# Side-chain preferences of a nanobody directed at a DUF2442 protein

The target is a bacterial protein containing DUF2442, a domain of unknown function.

Target sequence: MTHPIYKILSIKIIAPYTLELMFDDNTVKKIDFRNILHGEMFTPLKDLKLFNQVKIDPEVFTIVWPNGADFDPALLHDWEKHEKELVERLTLKDSIT

Starting nanobody sequence: AVQLQASGGGFVQPGGSLRLSCAASGFTFSLYSMGWFRQAPGKEREFVSYIDSITGAPYYEDSVKGRFTISRDNSKNTVYLQMNSLRAEDTATYYCAAGDFVGFGRRPYKYSYWGQGTQVTVSS

This is the structural model for those sequences.
Amino acid sequence: MTHPIYKILSIKIIAPYTLELMFDDNTVKKIDFRNILHGEMFTPLKDLKLFNQVKIDPEVFTIVWPNGADFDPALLHDWEKHEKELVERLTLKDSIT
Amino acid sequence: AVQLQASGGGFVQPGGSLRLSCAASGFTFSLYSMGWFRQAPGKEREFVSYIDSITGAPYYEDSVKGRFTISRDNSKNTVYLQMNSLRAEDTATYYCAAGDFVGFGRRPYKYSYWGQGTQVTVSS
């Protein structure tokens, strides 16, 4: 198994739609979520008031929003590897609707 | 039509092992996260494990960590659950499920397709 399980320990909102995340391996990531706000689950997060209600789910140690949107921590930890595929999948969901 | 065919269940003594398989058809398997859920009589369906379609990361319910291993073989359109050190509380019908969601796959509502289940009974 080459996929470690990551835990997100803290969130800081550092700009509109941009979060700073600290992981249990001491990695810090700054992620701009603007390009992924597509599809049924993530489009509502364009409302910055809703976006800013992000919190850490204490059972699974990933970020979650009040509408149920969440992420796999490994996707956030290795964001650079996965962002393109994620954007493509979410944009396709917009085209279907 | 989408089909998820779960197999590999059976009767086993405590401490034993089983390997569940779930063969999938009717969708592009590599784009779907795959999960295992279980339901014992009189109880709600509970999360066991899932493997993410984007990252390939496996996740487990705390009570099965270290004993169960999820894996997938995209060339065979199949997800597996290796269950070791089985206990009486693992007795349940095990369901495989598939979803094209983004996010964490612990909740049943994330999954669009469900198999019929395979029975696992752990008893002396």
């Amino acid at each position: 198994m080459t996929h470690p399980i990551y835990k997100i320990l803290s969130i800081k909102i550092i700009a509109p739609y941009t979060l700073e995340l600290m992981f249990d391996d001491n990695t810090v990531k700054k992620i701009d979520f603007r390009n992924i706000l597509h599809g049924e689950m993530f489009t509502p997060l364009k409302d910055l008031k809703l976006f800013n209600q992000v919190k850490i789910d204490p059972e699974v140690f990933t970020i979650v929003w009040p509408n149920g949107a969440d992420f796999d921590p490994a996707l956030l930890h290795d964001w650079e590897k996965h962002e393109k595929e994620l954007v493509e999948r979410l944009t396709l969901k917009d085209s279907i609707t | 039509a989408v089909q998820l065919q779960a197999s590999g269940g059976g009767f086993v003594q405590p401490g034993g092992s089983l390997r569940l398989s779930c063969a999938a058809s009717g969708f592009t398997f590599s784009l779907y996260s795959m999960g295992w859920f279980r339901q014992a009589p009189g109880k709600e369906r509970e999360f066991v494990s899932y493997i993410d379609s984007i990252t390939g990361a496996p996740y487990y319910e705390d009570s099965v960590k270290g004993r169960f291993t999820i894996s997938r073989d995209n060339s065979k359109n199949t997800v597996y659950l290796q269950m070791n050190s089985l206990r009486a509380e693992d007795t349940a019908t095990y369901y495989c499920a598939a979803g094209d969601f983004v996010g964490f796959g612990r909740r049943p509502y994330k999954y669009s397709y469900w198999g019929q289940g395979t029975q696992v009974t752990v008893s002396s």

The site spans helices, strands and loops. It includes the target's nonpolar F42, V60, F71, P73, L75, L86 and L90, acidic D57, E59, D70 and D72, and basic R89 and K93.

All structures and binding outcomes described here are computed, and none is measured. Numbering runs sequentially along each chain and follows no antibody scheme. Below, residues belong to the binder unless assigned to the target. Each variant is built from and compared with the current lead, initially the starting nanobody.

(1) With F104W and K110L introduced in CDR3, predicted affinity falls. In the current lead, F104 rests against target V60 and P73, and K110 forms a salt bridge with target D70. Leucine cannot supply that charge and tryptophan may be too bulky, but the variant cannot be placed reliably, so both explanations are conjectures.

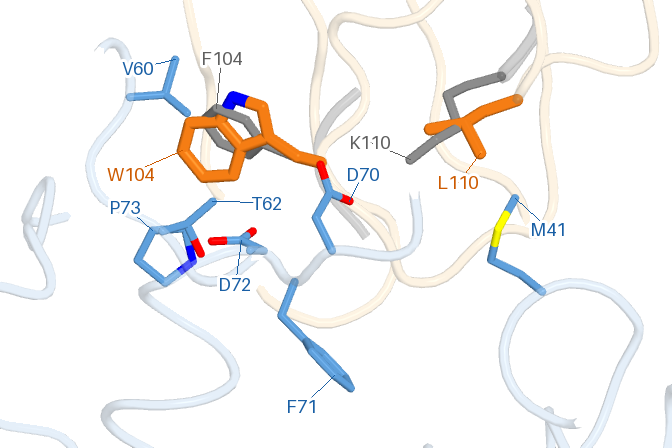
F104W and K110L near target V60, D70 and P73, with old side chains gray, new ones orange and target residues blue. The close-ups each come from a single predicted structure, whose polar contacts are dashed; the text goes by what most predictions agree on, which may be fewer bonds.

(2) For Y50E and I54A in CDR2 with R106I in CDR3, predicted binding is lower. The variant's position on the target is uncertain. Alanine plausibly gives up much of I54's contact with target L75, H82 and R89, while E50 could repel target D72. R106's contact with target V60 may also suffer.

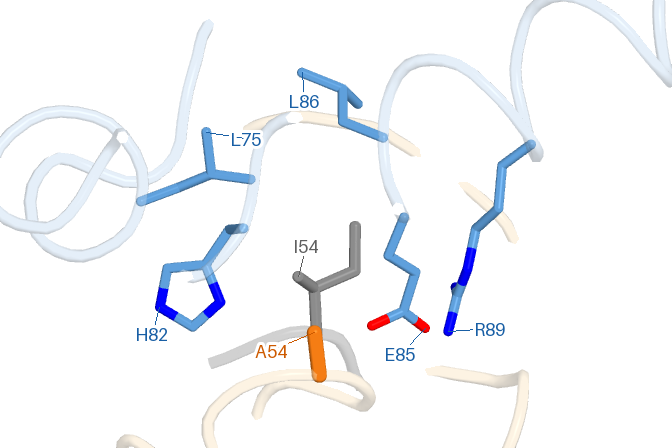
I54A, laid onto the earlier design's pose, near target L75, H82 and R89.

(3) L31E in CDR1 and Y59F in CDR2 make essentially no difference to predicted binding, and neither is kept. Position 31 loses its side-chain contact with target R89 but retains the backbone hydrogen bond. F59, lacking a hydroxyl, leaves target D72 for target I5 and V60. T55 also loses its hydrogen bond to target D72, but Y50 gains one, which may compensate.

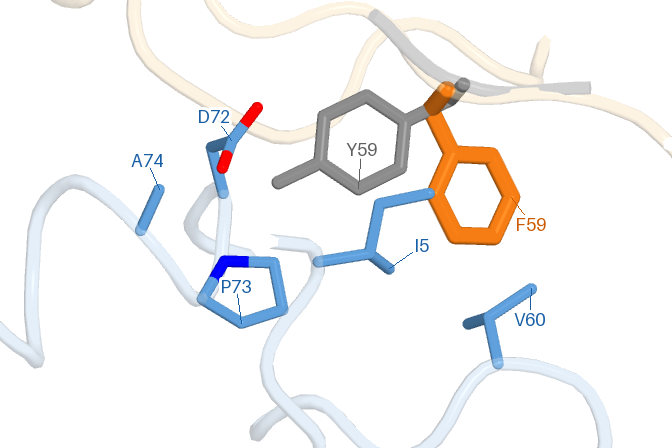
Y59F near target I5, V60 and D72.

(4) In the CDR2 variant D52Q/P58T, predicted recognition of the target improves, making it the current lead. Glutamine preserves contact with target D72 without setting two carboxylates side by side, and V102 gains a main-chain hydrogen bond to the same residue. T58 makes less contact with target H3 than proline does, so relief of repulsion is the likelier explanation, though it is not isolated.

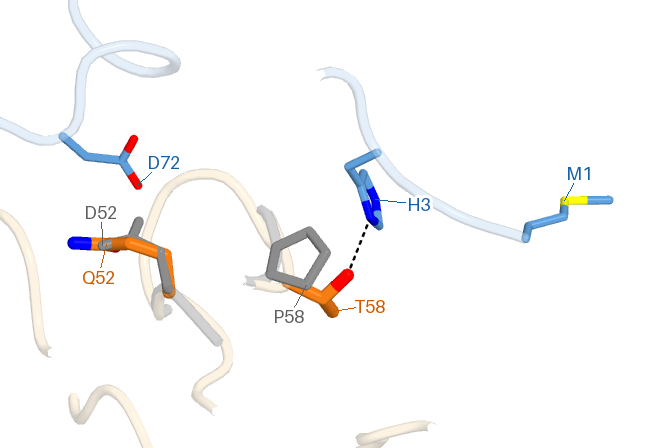
P58T and D52Q near target M1, H3 and D72.

(5) G103Y, F104I and R107K in CDR3 leave predicted affinity greatly diminished. No dependable complex emerges. In the current lead, G103 lies close to target D70, F71 and D72, where tyrosine may not fit. Replacing the F104 ring or altering R107's salt bridge with target E59 could also contribute.

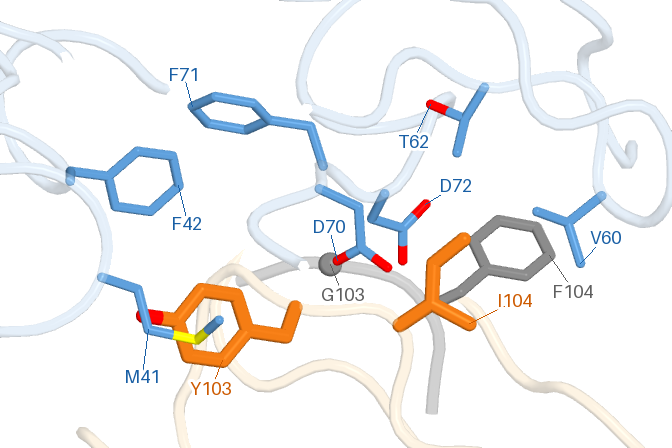
F104I and G103Y near target V60, D70, F71 and D72.

(6) Bearing S53A and G56N in CDR2, the nanobody is predicted to bind less strongly. Alanine removes the serine's hydrogen bond to target R89, and position 56 loses its backbone bond to target H3. T55 also withdraws from target A74 and H82, suggesting a shift of the loop that either substitution might cause.

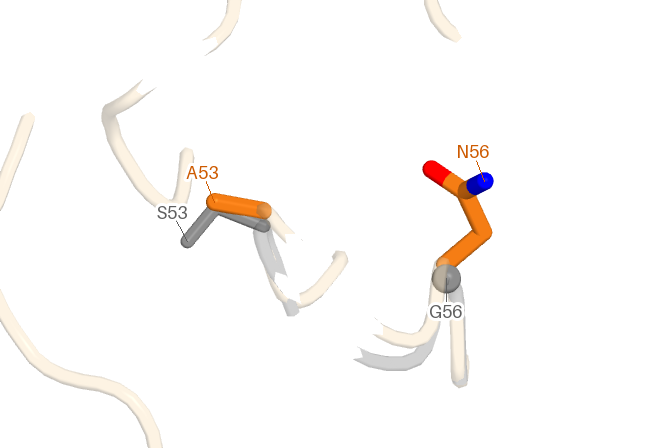
S53A and G56N, with the old binder laid onto the new pose.

(7) With F101L, V102T and P108E introduced in CDR3, predicted affinity rises, and all three enter the current lead. F101 has no stable partner, whereas L101 settles against target L86, R89 and L90. Threonine, shaped like valine, keeps contact with target F42 and F71 and adds a hydrogen bond to the backbone of target D70. E108 makes no lasting contact, so the gain probably comes from one or both of the others.

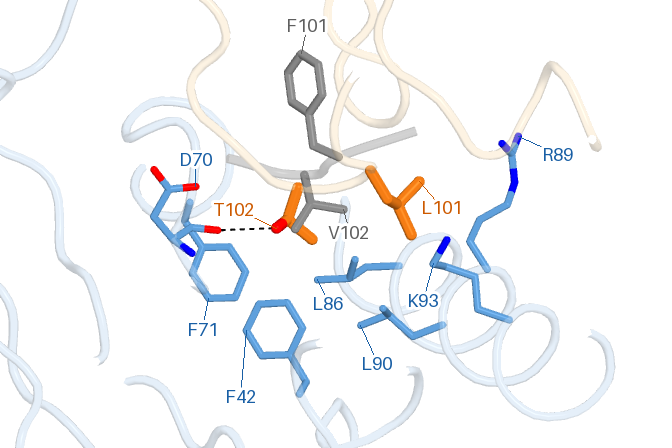
V102T and F101L near target F42, D70, F71, L86 and L90.

(8) For Y59L with F104Y, modelled binding is lower. L59 still reaches target I5 but loses the tyrosine's contact and hydrogen bond with target D72. Y104 keeps the phenylalanine's partners and adds target T62 and a backbone bond to target D70. Position 59 therefore seems the likelier cause, although accommodating the new hydroxyl could carry a cost.

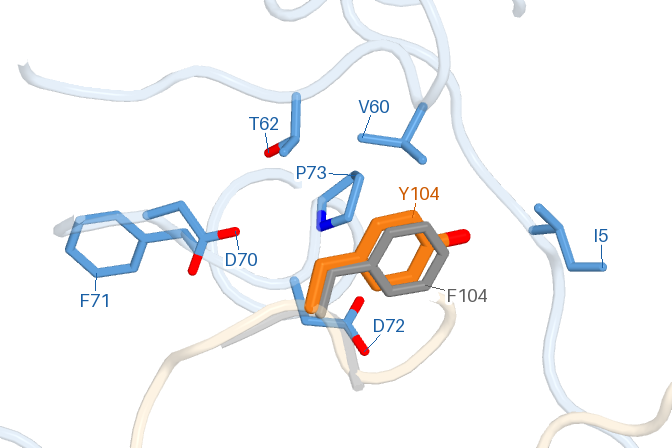
F104Y near target V60, T62, D72 and P73.

(9) For I54T with T55V, the prediction is much worse. I54 nestles among target L75, H82, E85, L86 and R89, of which the smaller, polar threonine retains only L75. V55 preserves its predecessor's contacts with target L75 and H82, which points to lost hydrophobic burial at position 54.

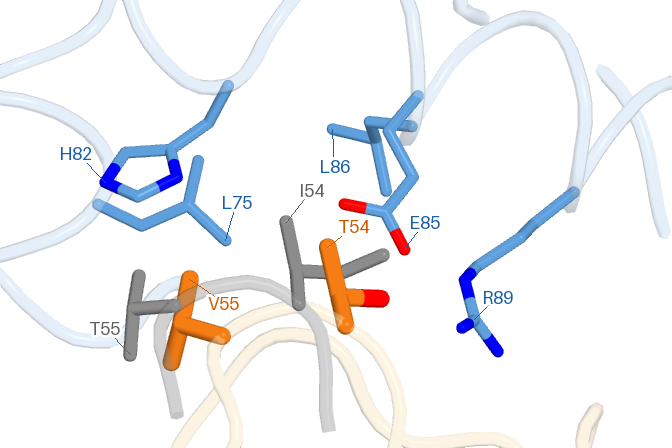
I54T and T55V near target L75, H82, L86 and R89.

(10) In the Q52L/I54L variant, computed recognition is far poorer than in the current lead. Nonpolar L52 only grazes target D72, and Y50 loses its hydrogen bond there. L54 keeps most of isoleucine's partners but loses target H82. Polarity at 52, side-chain shape at 54, or both may matter.

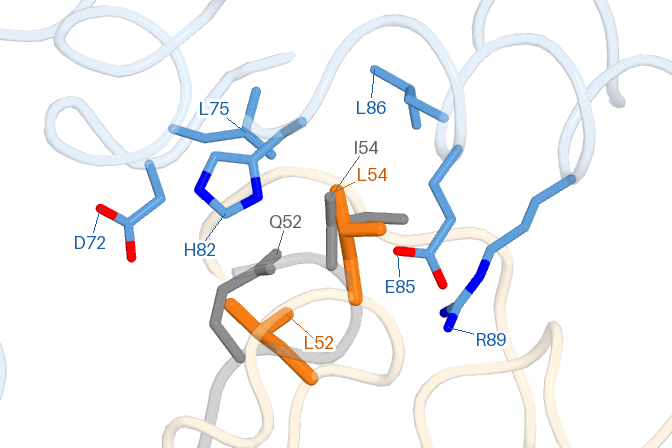
I54L and Q52L near target D72, L75 and H82.

(11) T28I and L31Q in CDR1, together with Y59V, leave predicted affinity sharply diminished. Position 28 is peripheral before and after. Q31 stays with target R89 but loses leucine's reach to target L92 and K93, while the short V59 loses both target I5 and D72. Y50 and Q52 also disengage from target D72, suggesting a broader loosening of CDR2.

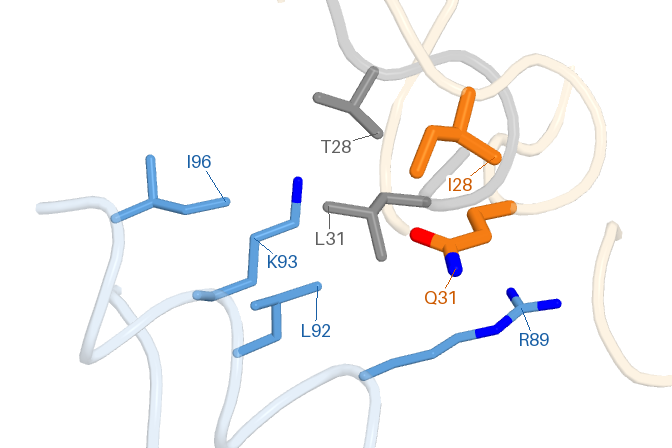
L31Q and T28I near target R89, L92, K93 and I96.

(12) Bearing Y59W and T102S, the nanobody is expected to bind far less strongly. W59 still touches target I5 and hydrogen-bonds to target D72. Serine, lacking threonine's methyl group, loses target F42 and L75 along with the bond to the backbone of target D70. That methyl may both fill space and orient the hydroxyl, though a penalty from tryptophan's bulk cannot be excluded.

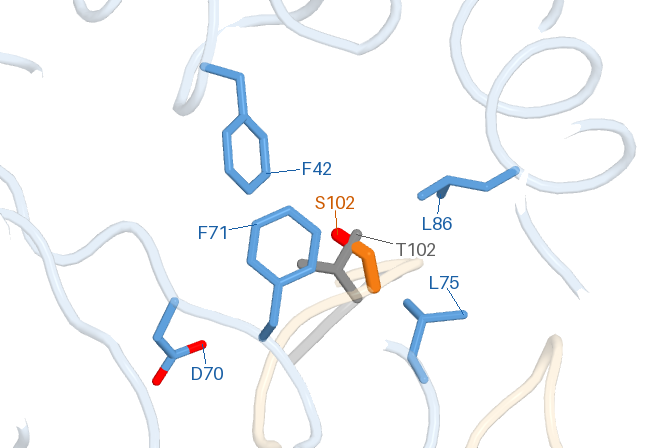
T102S near target F42, D70, F71 and L75.

(13) With I54T and T58N introduced, predicted affinity falls steeply. N58 preserves the backbone hydrogen bond to target H3, whereas T54 loses target E85, L86 and R89. Together with variant 9, this suggests that the helical surface needs a larger nonpolar side chain at 54.

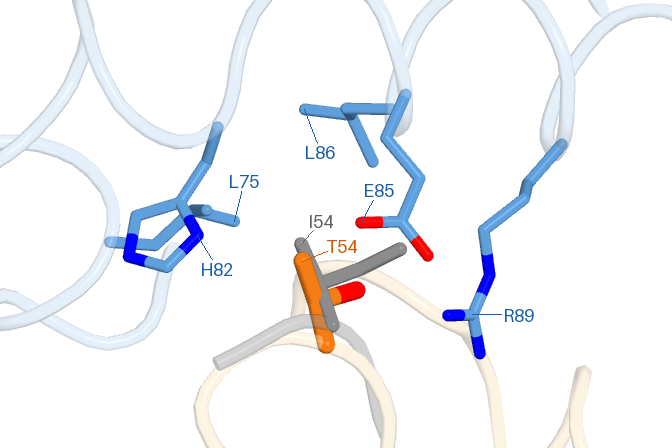
I54T near target L75, H82, E85, L86 and R89.

(14) For Q52D, L101F and T102V, all returns to starting residues, predicted binding is lower. D52 again sets a negative charge beside target D72, F101 leaves target L86, R89 and L90, and V102 has no hydroxyl for the backbone of target D70. This agrees with the readings of variants 4 and 7 without separating the effects.

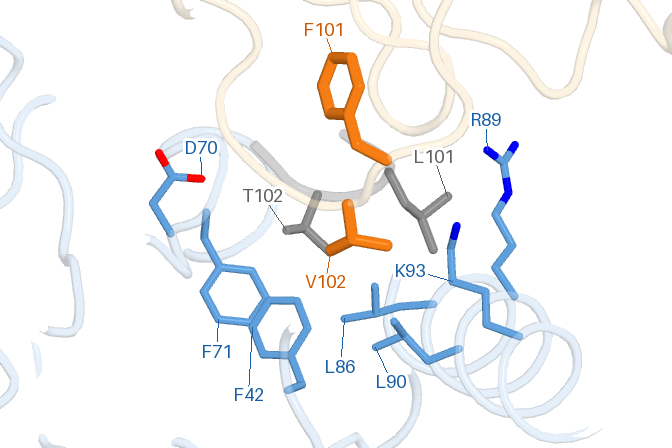
T102V and L101F near target F42, D70, L86 and L90.

(15) L31S, Q52D and G103T give a much worse prediction. S31 offers only a backbone bond to target R89 in place of leucine's contacts along the helix, and D52 faces the like charge of target D72. T103 makes little contact, while neighbouring T102 loses its bond to target D70, perhaps because the loop relies on glycine's flexibility.

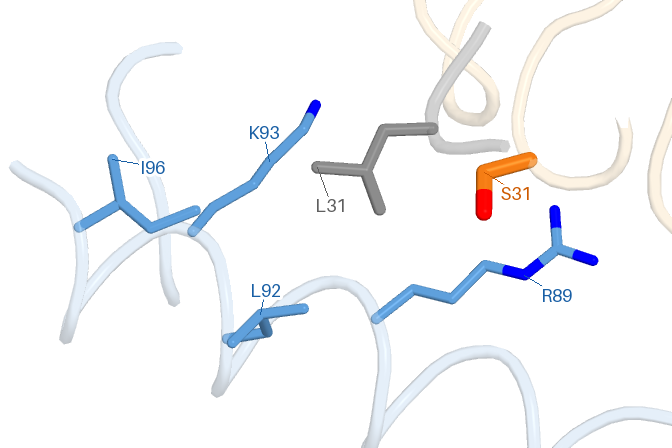
L31S near target R89, L92 and K93.

(16) In the T58Y/K110H variant, modelled recognition is poorer. Y58 adds contacts with target T2 and H3. H110 hydrogen-bonds to target D70 but, being shorter and mostly neutral, loses lysine's salt bridge there and its bond to the backbone of target G68. These losses may outweigh the gains near the target's N-terminus.

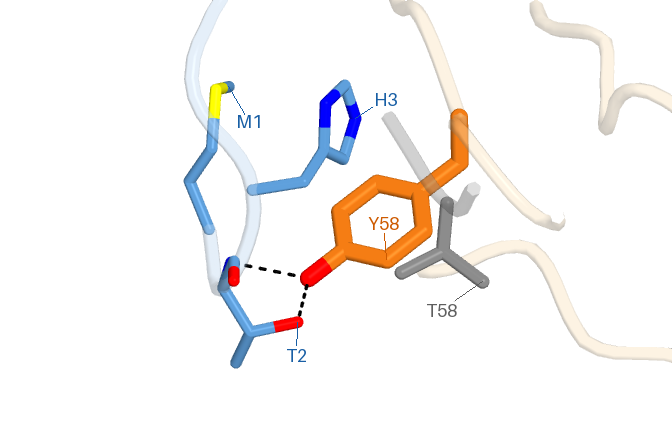
T58Y near target M1, T2 and H3.

(17) Y50K, T55Y and F104T leave computed affinity greatly diminished. K50 loses the hydrogen bond to target D72 and forms no salt bridge despite its complementary charge. Y55 trades target L75 for target P4 and A74. T104 hydrogen-bonds to target D70 but surrenders the ring's contacts with target V60, D72 and P73, plausibly a poor exchange.

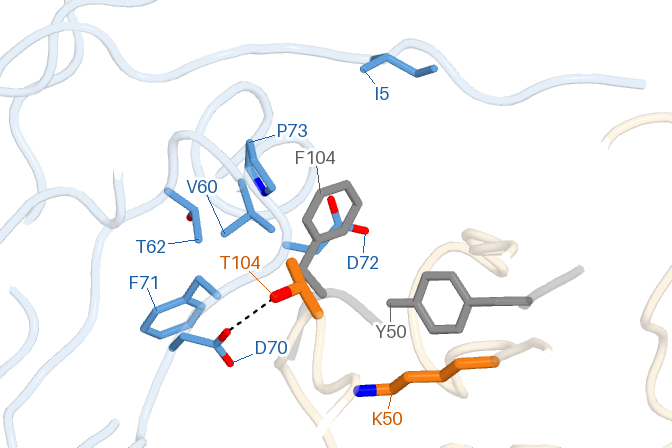
F104T and Y50K near target V60, D70, D72 and P73.

(18) Bearing S53A and R106F, the nanobody is predicted to bind more strongly and becomes the current lead. S53 only brushes target R89 in the preceding lead, whereas A53 forms a backbone hydrogen bond to it, and T58 gains a bond to target H3. Either residue at 106 merely skims target I5, so the contacts do not explain any role for R106F. The result suggests that the loss in variant 6 reflects G56N or the different background.

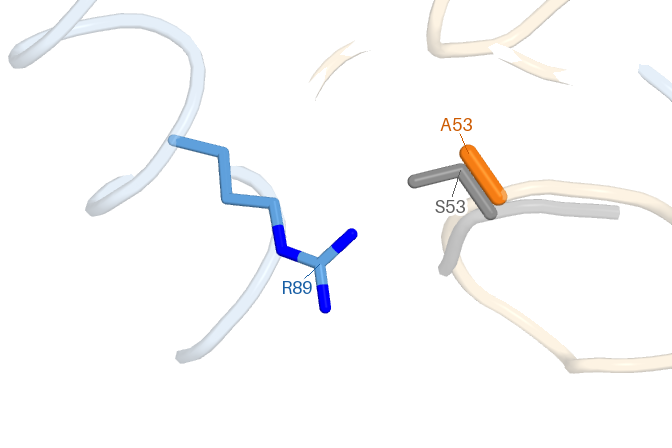
S53A near target R89.

Variant 18 is the best design overall, with a confidently modelled interface and far better predicted binding than the start. It carries D52Q, S53A, P58T, F101L, V102T, R106F and P108E.

Final sequence: AVQLQASGGGFVQPGGSLRLSCAASGFTFSLYSMGWFRQAPGKEREFVSYIQAITGATYYEDSVKGRFTISRDNSKNTVYLQMNSLRAEDTATYYCAAGDLTGFGFREYKYSYWGQGTQVTVSS

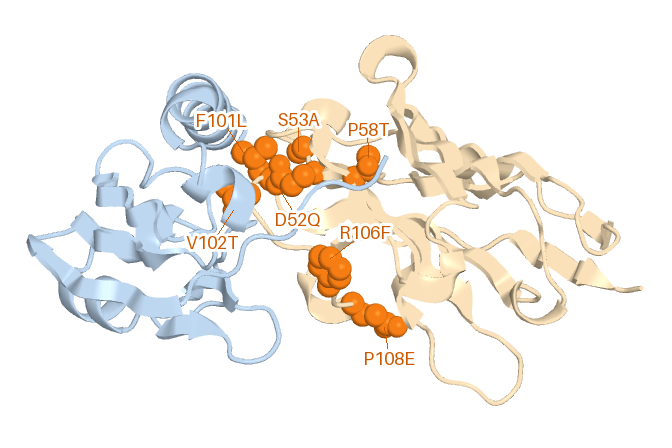
The final complex, with the target pale blue, the binder pale orange and side chains that differ from the start as orange spheres.

Against the target's helical face, the predictions favor aliphatic side chains: isoleucine at 54, leucine at 101 and, less clearly, leucine at 31. At 102 they favor threonine, which combines contact with target F42 and F71 with a hydrogen bond to the backbone of target D70. Beside it, they favor keeping G103 and the F104 ring that covers target V60 and P73.

Around target D72, they favor neutral polar residues, namely Y50, Q52 and Y59, although phenylalanine appears tolerable at 59. Positive charge is favored where it reaches a partner, as K110 does with target D70 and R107 with target D57 and E59. They disfavor an acid at 52, smaller or polar residues at 54, aliphatic residues at 59, serine at 102, and loss of the ring at 104 or the charge at 110. Because every variant combines substitutions, each of these preferences remains an inference.